User: My target is an HTH cro/C1-type domain-containing protein from Sphingobacterium, and my binder is a nanobody.

Target: MKSQISTKDLRHLRSKLPHGSIKKIAEDLSLDQSTISKVLSGDFFNEAVIDAAIRIVEERNSKIENWKNRMSNL

Starting nanobody: QVQLVETGGGLVQAGGSLRLSCAASGRTISDAAVAWFRQAPGTEREFVALINTKGTTIYADSVKGRFVISRDNDKNMAYLQMNSLKSEDTAIYYCGAIGFRNESSGRLDGAEIYWGQGTQVTVSS

Here is the predicted structure of the unmutated complex.
Amino acid sequence: MKSQISTKDLRHLRSKLPHGSIKKIAEDLSLDQSTISKVLSGDFFNEAVIDAAIRIVEERNSKIENWKNRMSNL
Amino acid sequence: QVQLVETGGGLVQAGGSLRLSCAASGRTISDAAVAWFRQAPGTEREFVALINTKGTTIYADSVKGRFVISRDNDKNMAYLQMNSLKSEDTAIYYCGAIGFRNESSGRLDGAEIYWGQGTQVTVSS
């Protein structure tokens, strides 16, 4: 069963991406940065690009949560 | 124009190993990234591993340290070595190639992934 990803969901995802993420995804997947941007704007669909973007956001959120936990133990 | 065929799936006991192969034909994969995804019944397809044209590898957290992706461009093949298998790894495994261009336009047509038909991996407890 496939879930649909709305343009609104893609805009939200894009807003959470750290600086340089589009370049990193393009390098990791051997694609052009413009292709990554078009997937994130909803012009193209690519599961590997979407998963890569989500993982970047999740890793960042995980780091922030870890930092908060470490700070609370000081 | 490009065909991908996965082989090497089967039934294996937990803790065992399997090696999946992805054979490409019609086009060389040397200029494409190759990814493995998997799908269990009733779930969405999920990312497993990717190897890009420069040999950089990326793994999902759930498989890091257990799975190894590789490619052999001369044979037009990619591989997924799966070790320390768990019941959670049971799925249909698909290889996909990314970065081929549409011959008519010369452009990436929707950043399309060319998928194989998949191979079943079943891990028994």
């Amino acid at each position: 069963m496939k879930s649909q990803i709305s343009t609104k969901d893609l805009r939200h995802l894009r807003s959470k991406l750290p600086h340089g993420s589009i370049k990193k995804i393009a390098e990791d997947l051997s694609l052009d940065q413009s292709t990554i941007s078009k997937v994130l704007s909803g012009d193209f669909f690519n599961e590997a690009v979407i998963d890569a973007a989500i993982r970047i956001v999740e890793e960042r959120n995980s780091k922030i949560e870890n930092w908060k936990n470490r700070m609370s133990n000081l | 124009q490009v065909q991908l065929v996965e082989t090497g799936g089967g039934l294996v006991q937990a803790g065992g190993s399997l090696r999946l192969s992805c054979a490409a034909s019609g086009r060389t994969i040397s200029d494409a990234a190759v990814a493995w995804f998997r799908q269990a019944p009733g779930t969405e397809r999920e990312f497993v591993a990717l190897i890009n044209t420069k040999g950089t590898t990326i793994y999902a957290d759930s498989v890091k340290g257990r799975f190894v992706i590789s490619r052999d461009n001369d044979k037009n093949m990619a591989y997924l070595q799966m070790n320390s298998l768990k019941s959670e790894d049971t799925a249909i495994y698909y290889c996909g190639a990314i970065g081929f261009r549409n011959e008519s336009s010369g452009r990436l047509d929707g950043a399309e992934i060319y998928w194989g038909q998949g191979t079943q991996v079943t891990v028994s407890s």

Where is the site?

Reply: It spans the target's helical Lys24 and Glu27 to Leu29, loop residues Ser30, Leu31 and Phe44 to Asn46, and helical Glu47, Ala48, Asp51 and Arg55. Numbering is sequential along each chain, not an antibody scheme. Every structure and outcome here is computed rather than measured.

User: In the binder's CDR2, Leu50 rests against target Leu29, and Ile58 against Asp28. True or false: Leu50 to Asp with Ile58 to Pro would boost affinity.

Reply: False; predicted affinity falls sharply, and no reliable pose emerges. Aspartate may put charge against a greasy leucine, while proline could distort the strand.

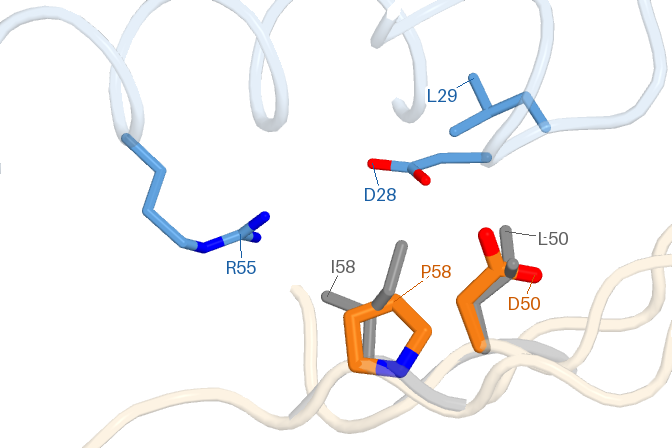
Leu50 to Asp and Ile58 to Pro on the earlier pose near Asp28 and Leu29, with old side chains gray, new ones orange and target residues blue. Each close-up shows one of several predicted models, with close polar atoms joined by dashes; the text counts only contacts that most of the models share.

User: Binder Thr53 touches and hydrogen-bonds to target Ser30; Gly110 has no steady contact. Does Thr53 to Ser with Gly110 to Thr make the association less stable?

Reply: Yes, much less stable in the prediction, with placement uncertain. Losing threonine's methyl or glycine's flexibility could be responsible.

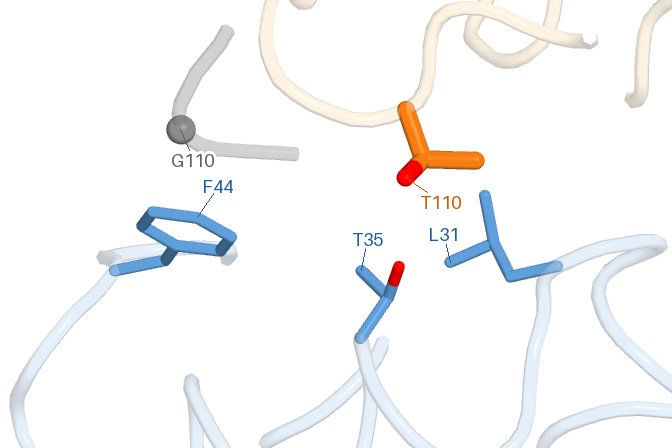
Gly110 to Thr on the earlier pose, near target Leu31, Thr35 and Phe44.

User: Binder Asn52 touches target Asp28 and hydrogen-bonds to the Glu27 and Asp28 backbone. What would you expect from Asn52 to Ser plus Leu50 to Val, beside Leu29?

Reply: Expect much weaker binding. The model cannot settle on a pose, perhaps because both shorter side chains fall short of their partners.

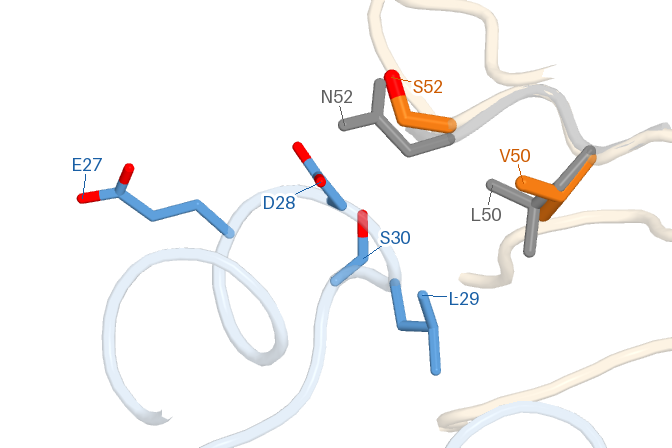
Asn52 to Ser and Leu50 to Val on the earlier pose, beside target Glu27 to Ser30.

User: Binder Thr56 and Asp109 make no steady contacts. Would ordering Thr56 to Lys with Asp109 to Ser give me a better binder?

Reply: Yes, a better predicted binder, and now the best design so far. Lys56 forms a salt bridge with target Asp28, though near the like-charged Lys24. Ser109 grazes Phe44, and Asn52 loses its bond to Asp28. The charge pairing plausibly helps, but neither substitution is isolated.

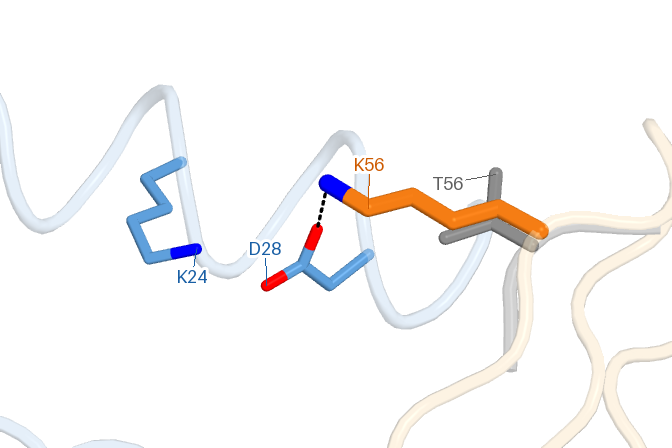
Thr56 to Lys, with target Lys24 and Asp28.

User: In CDR3, Leu108 brushes target Asp32, and Ala111's backbone hydrogen-bonds to Asn46. With Leu108 to His and Ala111 to Thr, would binding suffer?

Reply: No, it is predicted to hold steady, so neither is kept. His108 bonds to Asp32 backbone to backbone, Thr111 trades the Asn46 bond for contact with Phe44, and binder Ile98 reaches Ala48. Gains and losses may cancel.

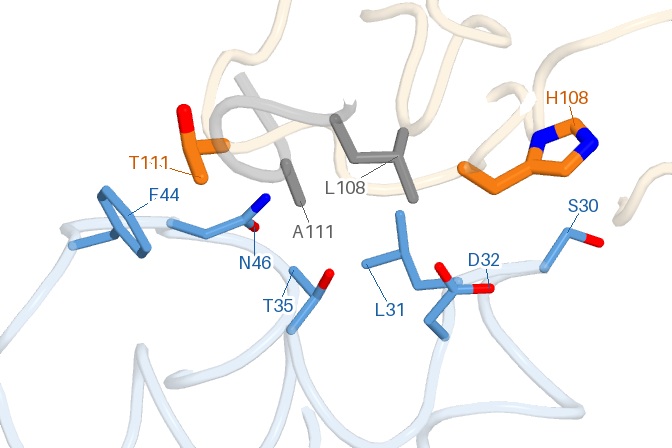
Ala111 to Thr and Leu108 to His, near target Asp32, Phe44 and Asn46.

User: True or false: Lys56 to Thr, at the Asp28 salt bridge, with Ala111 to Ser, at the Asn46 bond, would boost affinity.

Reply: False; computed affinity goes down. Ser111 keeps its bond and meets Phe44, but Thr56 has no steady partner, so the lost salt bridge is the likelier cause.

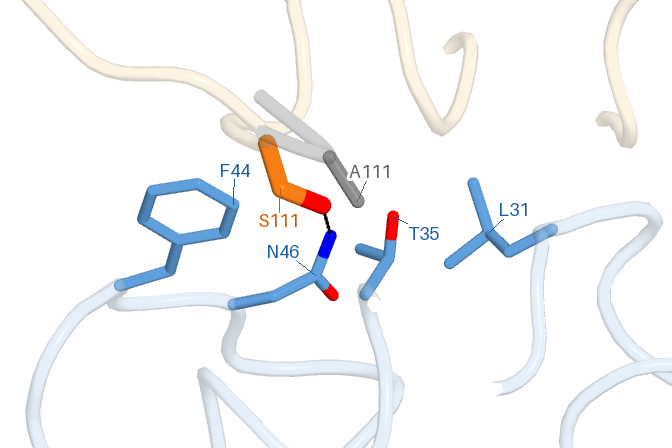
Ala111 to Ser, near target Phe44 and Asn46.

User: Binder Ile98 lies against target Leu31; Ala32 and Arg101 currently lack steady contacts. Do Ala32 to Gly, Ile98 to Tyr and Arg101 to Pro destabilize the association?

Reply: No, the modelled association becomes more stable, making this the best design so far. Tyr98 covers Leu29 and Leu31 and hydrogen-bonds to Leu29's backbone, while Gly32 and Pro101 stay clear. Asn52 regains its Asp28 bond and binder Trp115 bonds to Glu47, although Ala33 and Leu50 loosen from Leu29 and Arg45 loses its Glu47 salt bridge. Tyrosine seems suited to this greasy patch with exposed backbone, but its share is uncertain.

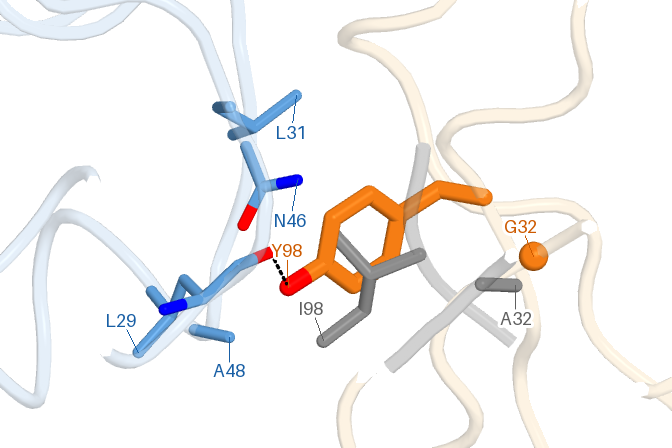
Ile98 to Tyr and Ala32 to Gly, with target Leu29 and Leu31.

User: Binder Ile58 contacts Asp28, Tyr98 those two leucines, and Ile113 Asn46. What about Ile58 to Ala, Tyr98 to Gly and Ile113 to Thr?

Reply: Expect far weaker binding, with no dependable pose. Shrinking three side chains probably strips away too much contact surface.

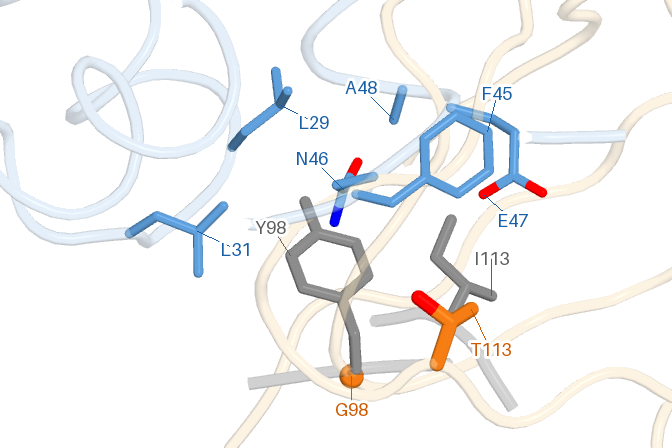
Ile113 to Thr and Tyr98 to Gly on the earlier pose, near target Leu29, Leu31 and Asn46.

User: Leu50 now only skims Asp28, Leu29 and Ala48, and Asn52 holds the Glu27 and Asp28 backbone. Would Leu50 to Ile with Asn52 to Val be a better order?

Reply: No, a far worse binder by prediction. Ile50 skims Leu29 and Ala48, Val52 meets Leu29 and Ser30, and Thr53 loses its hold on Ser30. Valine's side chain cannot hydrogen-bond, which may unseat the loop.

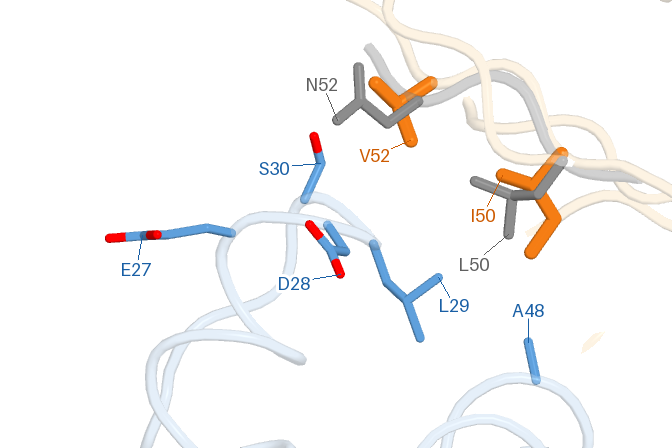
Asn52 to Val and Leu50 to Ile, near target Glu27 to Ser30.

User: Asn52 and Tyr98 both bond to the target's backbone. With Asn52 to Ser and Tyr98 to Thr, would binding suffer?

Reply: Yes, predicted binding suffers badly, and the pose is unresolved. Both replacements are polar but probably too short to preserve those bonds.

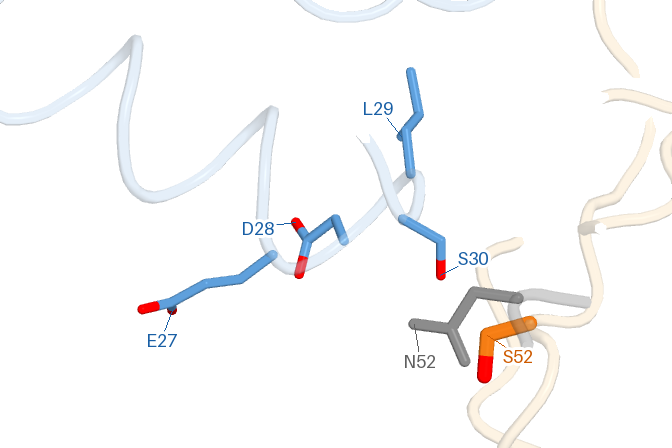
Asn52 to Ser on the earlier pose, beside target Glu27 and Asp28.

User: Binder Asp31 and Leu108 presently have no steady contacts. True or false: Asp31 to Thr with Leu108 to Tyr would boost affinity.

Reply: True, predicted affinity goes up, and this becomes the best design so far. Thr31 stays clear, Tyr108 grazes Phe44, and Leu50 settles back against Leu29. These small changes don't clearly explain the gain.

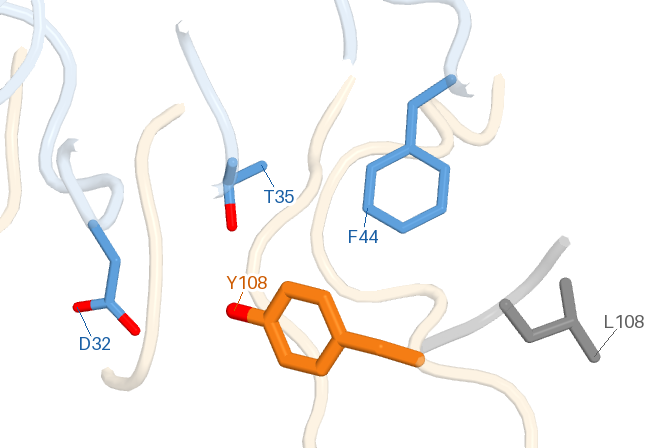
Leu108 to Tyr, with the old binder on the new pose, near target Asp32, Thr35 and Phe44.

User: Lys56 pairs with Asp28, Tyr98 bonds to Leu29, and Tyr108 brushes Phe44. Do Lys56 to Thr, Tyr98 to Phe and Tyr108 to Arg make the association less stable?

Reply: Yes, it is modelled as less stable. Phe98 contacts both leucines and Ala48, Arg108's backbone bonds to Asp32 and Thr35, and Arg45 regains Glu47 as Trp115 loosens. Losing the Asp28 salt bridge and Tyr98's hydrogen bond may outweigh those additions.

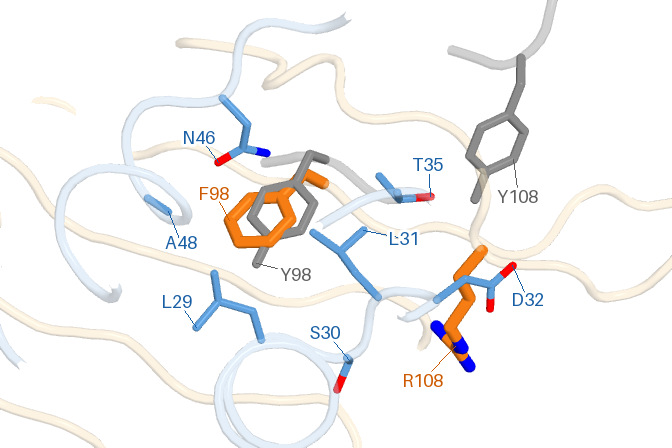
Tyr98 to Phe and Tyr108 to Arg, near target Leu29, Leu31, Asp32 and Thr35.

User: Binder Tyr59's backbone bonds to target Arg55. What would you expect from Tyr59 to Leu with Asn52 to Met, beside Glu27 and Asp28?

Reply: Expect much weaker binding; no convincing complex appears. Methionine lacks asparagine's hydrogen-bond donor, a likely problem, though Leu59 may contribute.

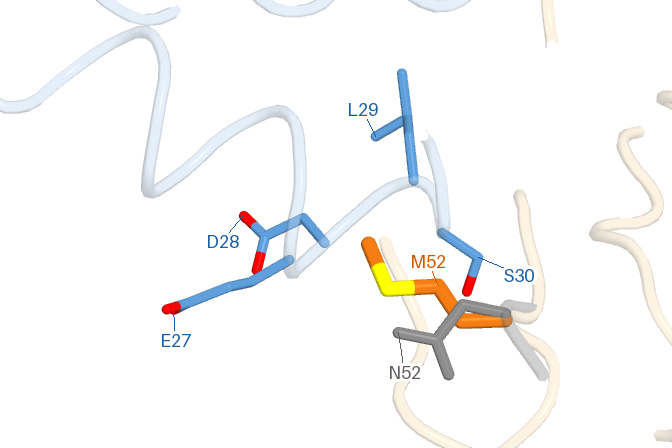
Asn52 to Met on the earlier pose, beside target Glu27 and Asp28.

User: Ile113 sits against Asn46 and Glu47. Would ordering Ile113 to Val with Tyr59 to Phe, at the Arg55 bond, improve my binder?

Reply: No, the prediction is an equivalent binder, so neither is kept. Val113 retains only Asn46, and Phe59 loses Arg55, suggesting the lost contacts matter little.

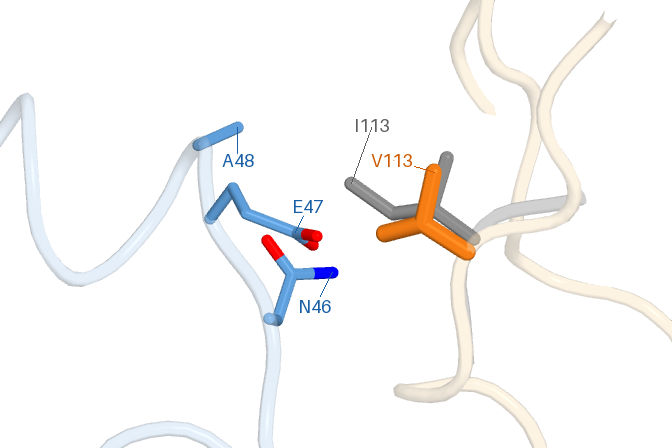
Ile113 to Val, with target Asn46 and Glu47.

User: With Asn52 to Glu at the Glu27 and Asp28 backbone, Tyr108 to Ala beside Phe44, and Ile113 to Val beside Asn46 and Glu47, would binding suffer?

Reply: Yes, severely in the prediction, with no trustworthy pose. Val113 is tolerated in the previous design, so suspicion falls on Ala108 and especially Glu52, which brings negative charge toward two acidic residues.

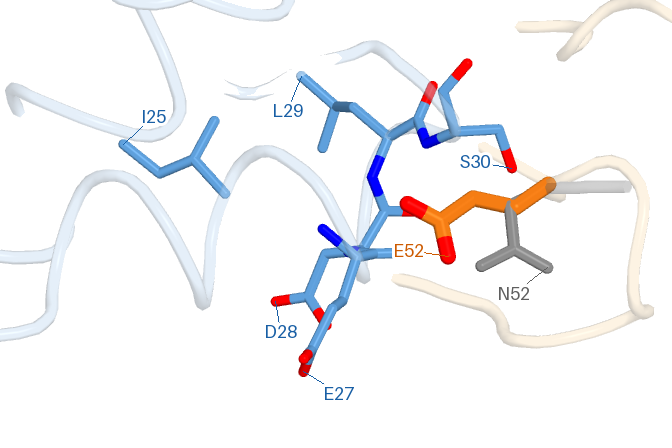
Asn52 to Glu on the earlier pose, beside target Glu27 and Asp28.

User: Binder Ser104 has no steady contact, while Ile113 touches Asn46 and Glu47. True or false: Ser104 to Ala with Ile113 to Met would boost affinity.

Reply: False; predicted affinity stays level, and neither is kept. Ala104 stays clear and Met113 preserves both contacts, though Lys56 fits less snugly against Asp28. Position 113 seems to accept various hydrophobic shapes.

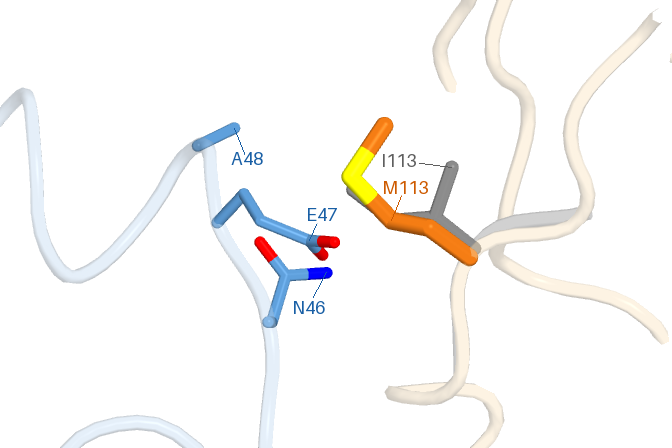
Ile113 to Met, with target Asn46 and Glu47.

User: Which design is best overall, and what does this target want?

Reply: The best carries Asp31 to Thr, Ala32 to Gly, Thr56 to Lys, Ile98 to Tyr, Arg101 to Pro, Leu108 to Tyr and Asp109 to Ser. It is predicted to bind far better than the start, with a confidently modelled interface.

Final nanobody: QVQLVETGGGLVQAGGSLRLSCAASGRTISTGAVAWFRQAPGTEREFVALINTKGKTIYADSVKGRFVISRDNDKNMAYLQMNSLKSEDTAIYYCGAYGFPNESSGRYSGAEIYWGQGTQVTVSS

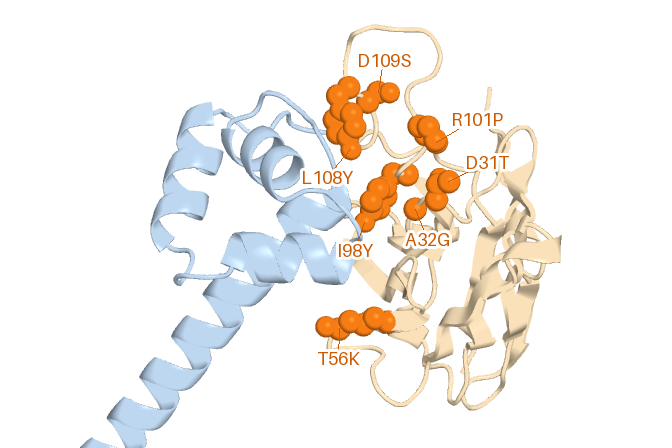
The final complex, target pale blue and binder pale orange, with changed side chains as orange spheres.

The predictions favor a binder that grips the target from Glu27 to Leu31: Asn52's amide for the backbone, Thr53 for Ser30, a positive Lys56 and hydrophobic Ile58 for Asp28, Leu50 for Leu29, and Tyr98's ring and hydroxyl for the leucine patch. Ala111, a hydrophobic residue at 113, and framework Phe37, Phe47 and Trp115 cover the target's Phe44 to Asp51 region.

They disfavor replacing Asn52 or Leu50, giving up Lys56, shrinking Tyr98, and adding negative charge near Glu27 and Asp28. Because substitutions always come in groups here, each position's role remains an inference.